# Designing a nanobody against a P-II family nitrogen regulator

The target is a P-II family nitrogen regulator from a Planctomycetota bacterium.

Target sequence: MPLHWFLAGRCADVSLRFEAIVRPQKAEQLCIALSDTDMVRALQAIECQGSGTRSPTAGSEADLLPKVALTGIIEDDDAEAVLEILRHHASTGRRGDGKIFLSRVVSES

Starting nanobody, numbered sequentially along the chain: QVQLQESGGGLVQPGGSLRLSCAASGSIFRFLRMGWYRQPPGKQREWVATIFASGGAIYADSVKGRFAISRDNAKNTVYLQMNDLKPEDTAVYYCNAPEGVPRSWGQGTQVTVSS

Predicted starting complex, target first:
Amino acid sequence: MPLHWFLAGRCADVSLRFEAIVRPQKAEQLCIALSDTDMVRALQAIECQGSGTRSPTAGSEADLLPKVALTGIIEDDDAEAVLEILRHHASTGRRGDGKIFLSRVVSES
Amino acid sequence: QVQLQESGGGLVQPGGSLRLSCAASGSIFRFLRMGWYRQPPGKQREWVATIFASGGAIYADSVKGRFAISRDNAKNTVYLQMNDLKPEDTAVYYCNAPEGVPRSWGQGTQVTVSS
Repeated sequence: MPLHWFLAGRCADVSLRFEAIVRPQKAEQLCIALSDTDMVRALQAIECQGSGTRSPTAGSEADLLPKVALTGIIEDDDAEAVLEILRHHASTGRRGDGKIFLSRVVSES
Repeated sequence: QVQLQESGGGLVQPGGSLRLSCAASGSIFRFLRMGWYRQPPGKQREWVATIFASGGAIYADSVKGRFAISRDNAKNTVYLQMNDLKPEDTAVYYCNAPEGVPRSWGQGTQVTVSS
């Protein structure tokens, strides 16, 4: 992309929606950490059940585990900082640690 | 509303240190989180560190343990102490605050790490 094209677009601000699927034990501390930063608007925590990378080998369809989906809206320039907070607080060093998704916000009202 | 001016860049050998300063104007400085960002040659600007109004700080993995961000609210100034500098730290460094939509960026201060 040419530099002048890039400069023409720099006046536009971009919002992202993150979704972090975390273990319930991590959700409270993440909510506190995110709330203290003033980087996140519309922070929500939704209790859910999810499958991770672990599956039983046979016989059970009840392999969903309790999870919490944390969602919020952030500015693009804050995305790396927010991801660092999410990664630091969500990780246990085990397989099945949370998943983080980022989406571009097209509009909001 | 807030005007920011970076300084303190220069040429330094690998393993060396520099301290960057970000002088701010405006009455709301002590209420703002402040960030350092850098743009390496030919790459997009990337986040380096953030200091919150409370004084807490977070860092990108690539600089954790080597860089320290601090603030002096009496002087309306944010600092970035950079130690154990590596060639990959070469970039134009910018400070910025989440004021104005979109955020405006100054000229920055050049840091070059070269033997």

All structures and effects here are computed predictions, plausible but untested by experiment.

## CDR1 and CDR2 at the target's D38 loop

Is a candidate with R to Y at position 33 predicted to bind less well than the starting nanobody? Yes, less well. In CDR1, R33 forms salt bridges with the target's D38 and D78, hydrogen bonds to the D38 backbone and rests against D38 and M39. The tyrosine candidate has no reliable placement, perhaps because this design depends on the charge it loses.

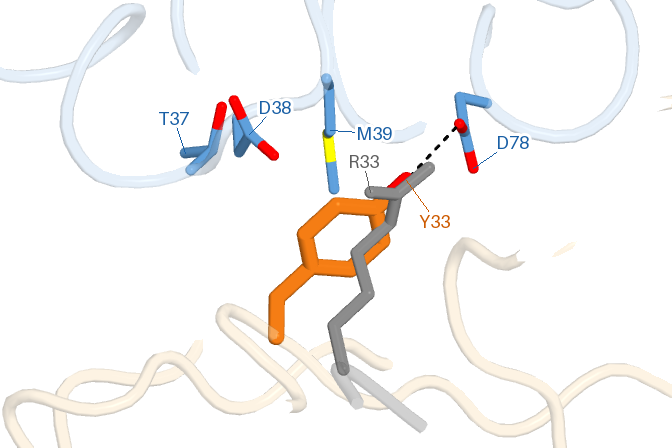
R to Y at position 33 near T37, D38, M39 and D78, with the old side chain gray, the new one orange and target residues blue. These views use one predicted model apiece and draw its polar contacts as dashes; only those that persist from model to model count as bonds in the text.

Are R to L at position 33 and T to R at position 50 likely to strengthen binding? No, they probably weaken it greatly. Leucine cannot form R33's salt bridges, and in CDR2 a long arginine replaces a threonine that only grazes the target's A81. The docking becomes uncertain, and either change could be responsible.

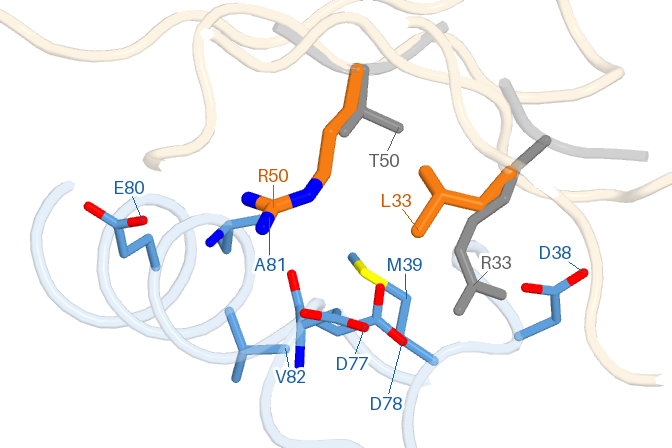
R to L at 33 and T to R at 50, overlaid on the earlier pose near D38, M39, D78 and A81.

Should the pairing of R to D at position 33 and F to I at position 52 be avoided? Yes, predicted binding drops sharply. No dependable complex emerges. Aspartate would bring negative charge toward the target's D38 and D78, a plausible source of repulsion, while CDR2 also gives up the ring that lies against the target's T37 and M39.

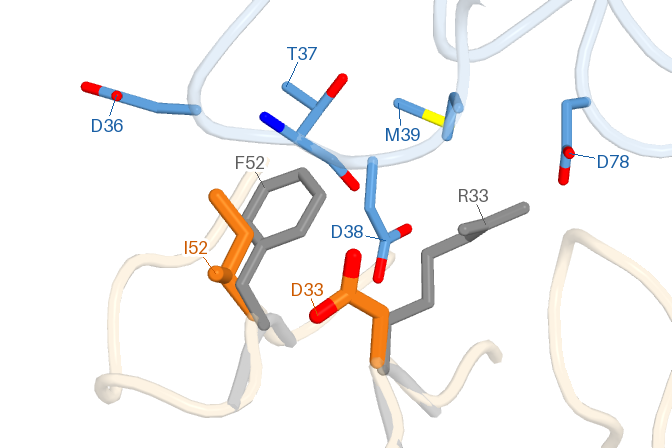
R to D at 33 and F to I at 52, overlaid on the earlier pose near T37, D38, M39 and D78.

## CDR3 and its neighbors on the acidic surface

Which direction does predicted binding move with V to D at position 101? Upward. This CDR3 valine sits against the target's D13, and aspartate puts two negative charges close together, so the contacts do not explain the gain. This candidate becomes the current lead.

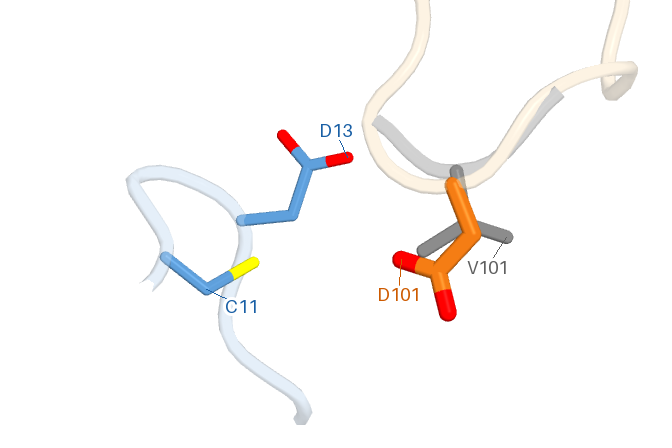
V to D at 101, beside the target's C11 and D13.

Would you agree that R to I at position 103 makes a better predicted binder? The model disagrees: it does far worse. In the current lead, CDR3's R103 leans on the target's D77 and forms a salt bridge with D78. The isoleucine candidate finds no convincing position, suggesting that this acidic patch needs a long, positive partner.

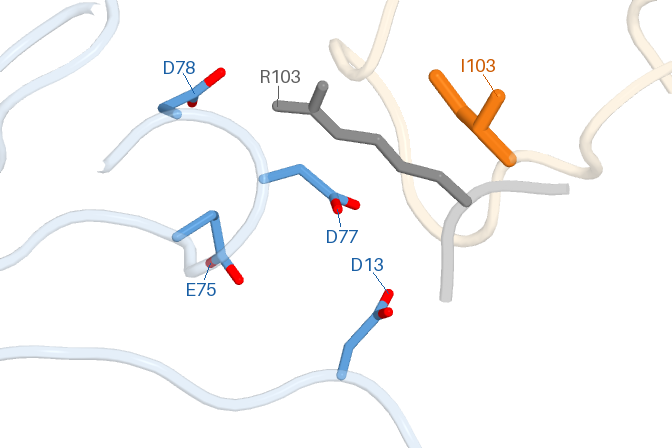
R to I at 103, overlaid on the earlier pose near D13, E75, D77 and D78.

Is a candidate with R to Y at position 33 and P to S at position 102 expected to bind less well than the current lead? Yes, much less well. R33's salt bridges are sacrificed along with a CDR3 proline that just brushes the target's D13. The model cannot settle on a complex, so serine does not rescue tyrosine in this setting.

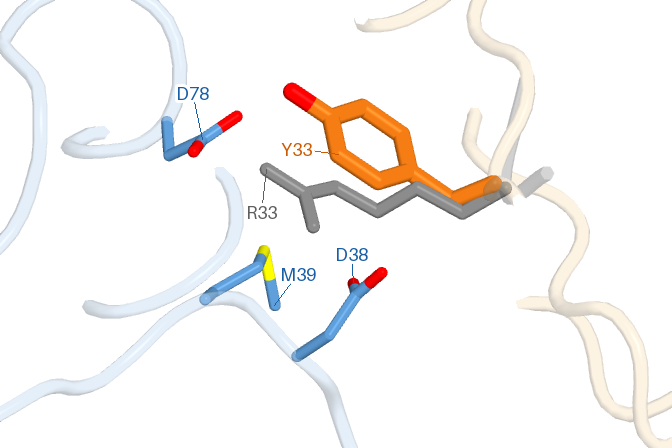
R to Y at 33, overlaid on the earlier pose near D38, M39 and D78.

## The rim of the interface and CDR1

Is Y to E at position 59 likely to strengthen binding? No, it is probably neutral. Both side chains at this CDR2 position only skim the target's E84, which may be why the added negative charge matters so little. The current lead keeps Y59.

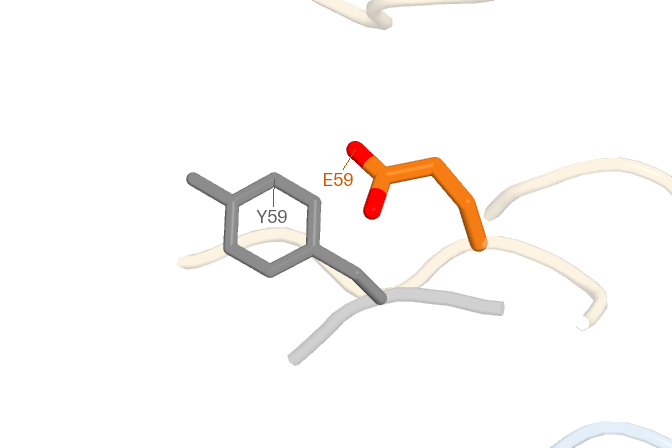
Y to E at 59, with no target residue near enough to draw.

Should R to I at position 33 be avoided? Yes, modelled binding falls steeply. Isoleucine is short, branched and nonpolar, with no way to replace arginine's bonds to the target's D38 and D78. That probably explains why the candidate cannot be docked with any certainty.

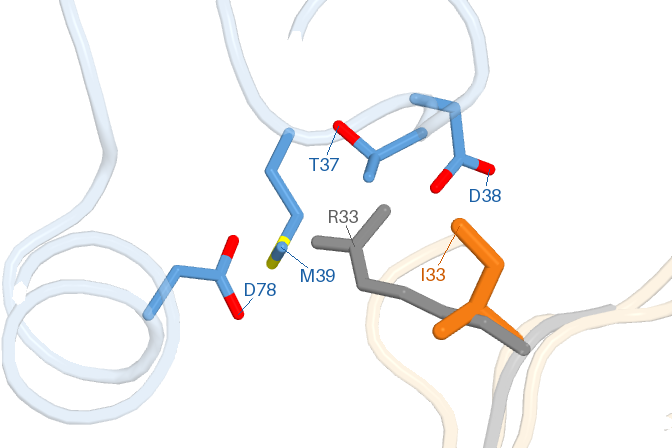
R to I at 33, overlaid on the earlier pose near T37, D38, M39 and D78.

Which way does computed binding go with R to F at position 33 and P to R at position 102? Far downward. Phenylalanine offers the target's D38 and D78 no polar group, and the new arginine replaces a proline with only a glancing contact to its D13. The placement is unreliable, so moving the positive charge to CDR3 apparently does not compensate.

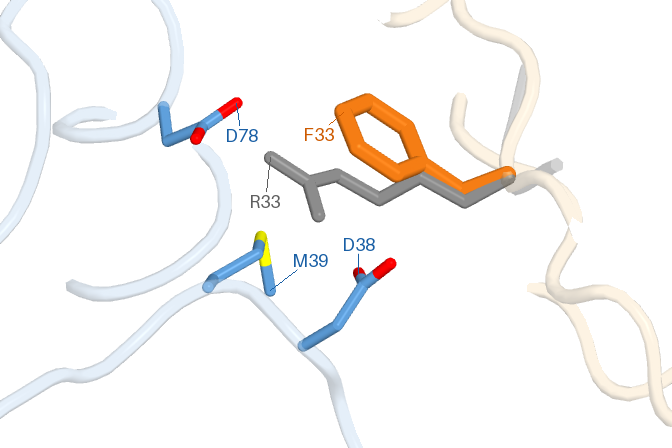
R to F at 33, overlaid on the earlier pose near D38, M39 and D78.

## The CDR loops and the target's E75 strand

Would you agree that L to S at position 32 with P to K at position 98 makes a better predicted binder? The model agrees. Neither residue at CDR1 position 32 keeps a lasting contact, and neither does P98 in CDR3. K98, however, reaches the target's E75 and forms a salt bridge. The nanobody's framework R45 also gains one with the target's D77, though its D101 now lies near the like-charged E75. The new bridges plausibly drive the gain, but the two changes are not tested separately. Both enter the current lead.

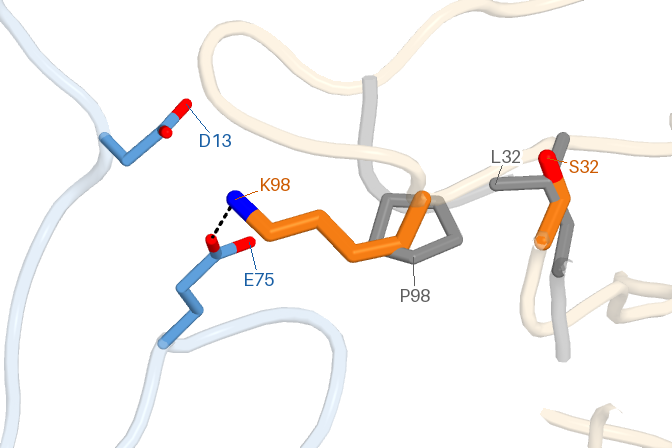
P to K at 98 and L to S at 32, with the target's D13 and E75.

## Around the target's T37 and M39

Is a candidate with R to K at position 33 and F to Y at position 52 predicted to bind less well than the current lead? Yes, by a wide margin. Lysine keeps the charge facing the target's D38 and D78 but has less reach, while tyrosine adds a hydroxyl to the ring beside its T37 and M39. Conservative as both changes look, no trustworthy arrangement results.

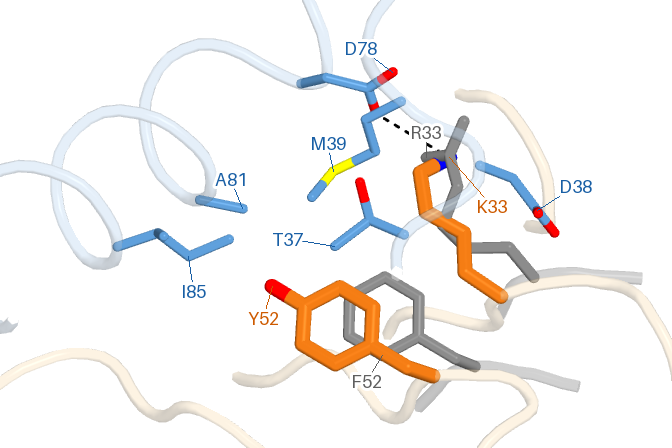
R to K at 33 and F to Y at 52, near T37, D38, M39 and D78.

Are F to I at position 52 and Y to F at position 59 likely to strengthen binding? No, they are probably neutral. I52 touches the target's D36 and T37 instead of T37 and M39, and the nanobody's T50 picks up M39. F59 stays marginal to the target's E84. Elsewhere, the nanobody's R33 loses its bridge to D38, and its I58 trades A81 for E84. These shifts seem to balance, and neither change is kept.

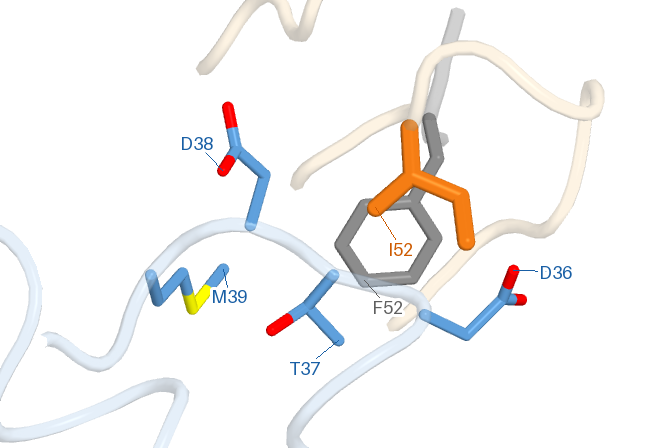
F to I at 52, beside D36, T37, D38 and M39.

Should R to H at position 33 with D to N at position 101 be avoided? Yes, predicted binding drops heavily. H33 still lies against the target's D38 and M39, but hydrogen bonds replace the salt bridges to D38 and D78. N101 removes the like-charge pairing with the target's D13 and E75. The lost bridges may matter, though the new contacts look reasonable and do not explain so large a fall.

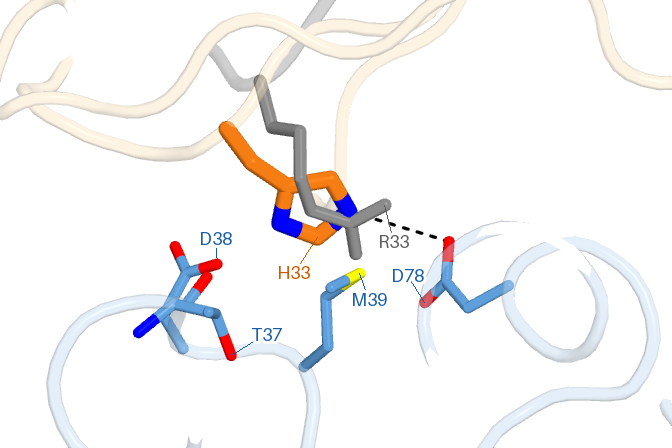
R to H at 33, near T37, D38, M39 and D78.

Which direction does modelled binding move with F to L at position 31? Nowhere; it stays about flat. Neither side chain at this CDR1 position engages the target consistently, so there is probably little to gain or lose. F31 stays.

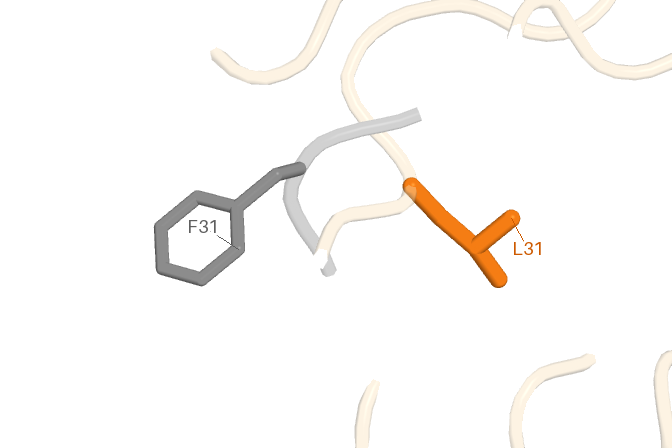
F to L at 31, with the old binder overlaid on the new pose and no target residue close enough to show.

Would you agree that F to Y at position 52, alone, makes a better predicted binder? The model disagrees: it does worse. Y52 still lies against the target's T37 and M39, while the nanobody's R33 loses its D38 bridge and its I58 moves from A81 to E84. The hydroxyl may suit this spot poorly, but the neutral I52 candidate shows those same shifts, so they are not a full explanation.

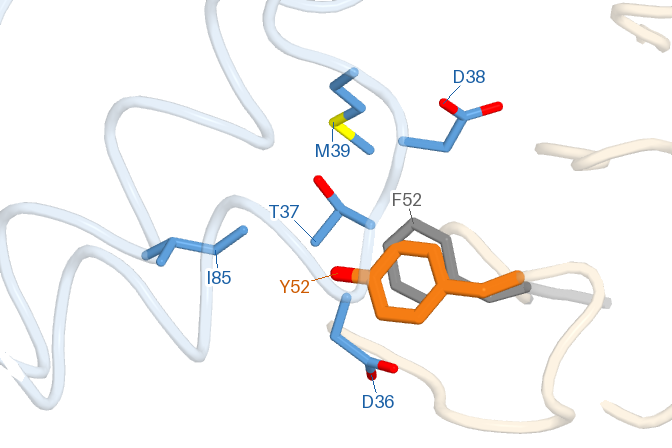
F to Y at 52, near D36, T37, D38, M39 and I85.

Is a candidate with R to Y at position 33 and P to S at position 102, now alongside S32 and K98, expected to bind less well than the current lead? No, it is predicted to bind better. Y33 gives up arginine's salt bridges but rests against the target's M39 and D78 and hydrogen bonds to D78. S102 makes no persistent contact. The nanobody's S32 now meets D38, its R103 gains a bridge to D77, and its D101 is no longer close to E75.

The same pair fares badly before S32 and K98 arrive, so the background matters. Perhaps K98 supplies another anchor while S32 covers D38, making arginine's charge dispensable. Both changes are kept.

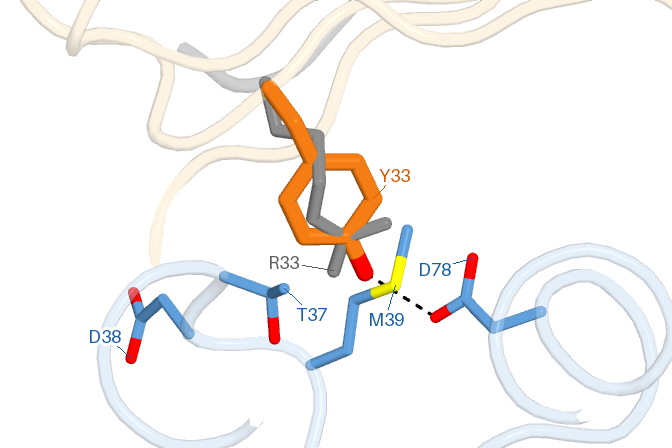
R to Y at 33, near T37, D38, M39 and D78.

## What the target wants from a binder

The best design carries S32, Y33, K98, D101 and S102. It is predicted to bind far better than the start, with moderate confidence in the modelled interface.

Final sequence: QVQLQESGGGLVQPGGSLRLSCAASGSIFRFSYMGWYRQPPGKQREWVATIFASGGAIYADSVKGRFAISRDNAKNTVYLQMNDLKPEDTAVYYCNAKEGDSRSWGQGTQVTVSS

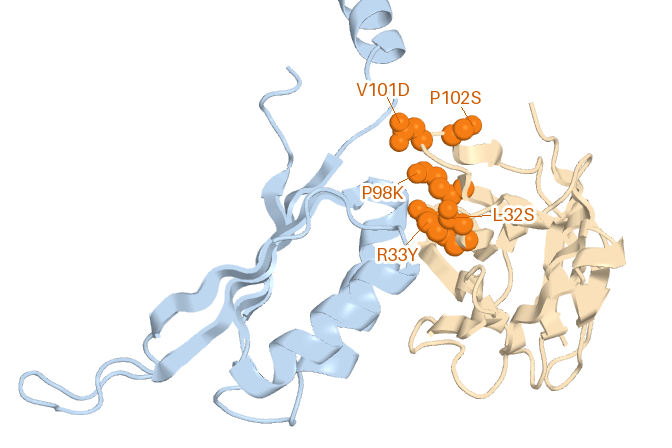
The final complex, with the target pale blue, the binder pale orange and the changed side chains as orange spheres.

The predictions favor long, positive side chains facing the target's acidic patch: K98 to E75, R45 to D77, and R103 to E75, D77 and D78. At binder position 33 they favor arginine, or tyrosine when S32, K98 and S102 accompany it, with S32 hydrogen bonding to the target's D38. D101 is preferred to valine for reasons that remain unclear.

Hydrophobic side chains carry much of the rest. The binder's F52 covers T37 and M39, I58 meets A81 and I85, and W47 lies along E80, A81 and E84. These framework contacts are joined by Y37 and W105 at the target's D77 and by K64 at its E84, though no framework position is varied here.

The predictions argue against isoleucine at 103, tyrosine at 52, and nonpolar or acidic residues at 33, while positions 31 and 59 appear tolerant. They also favor retrying a rejected change once the surrounding residues are different.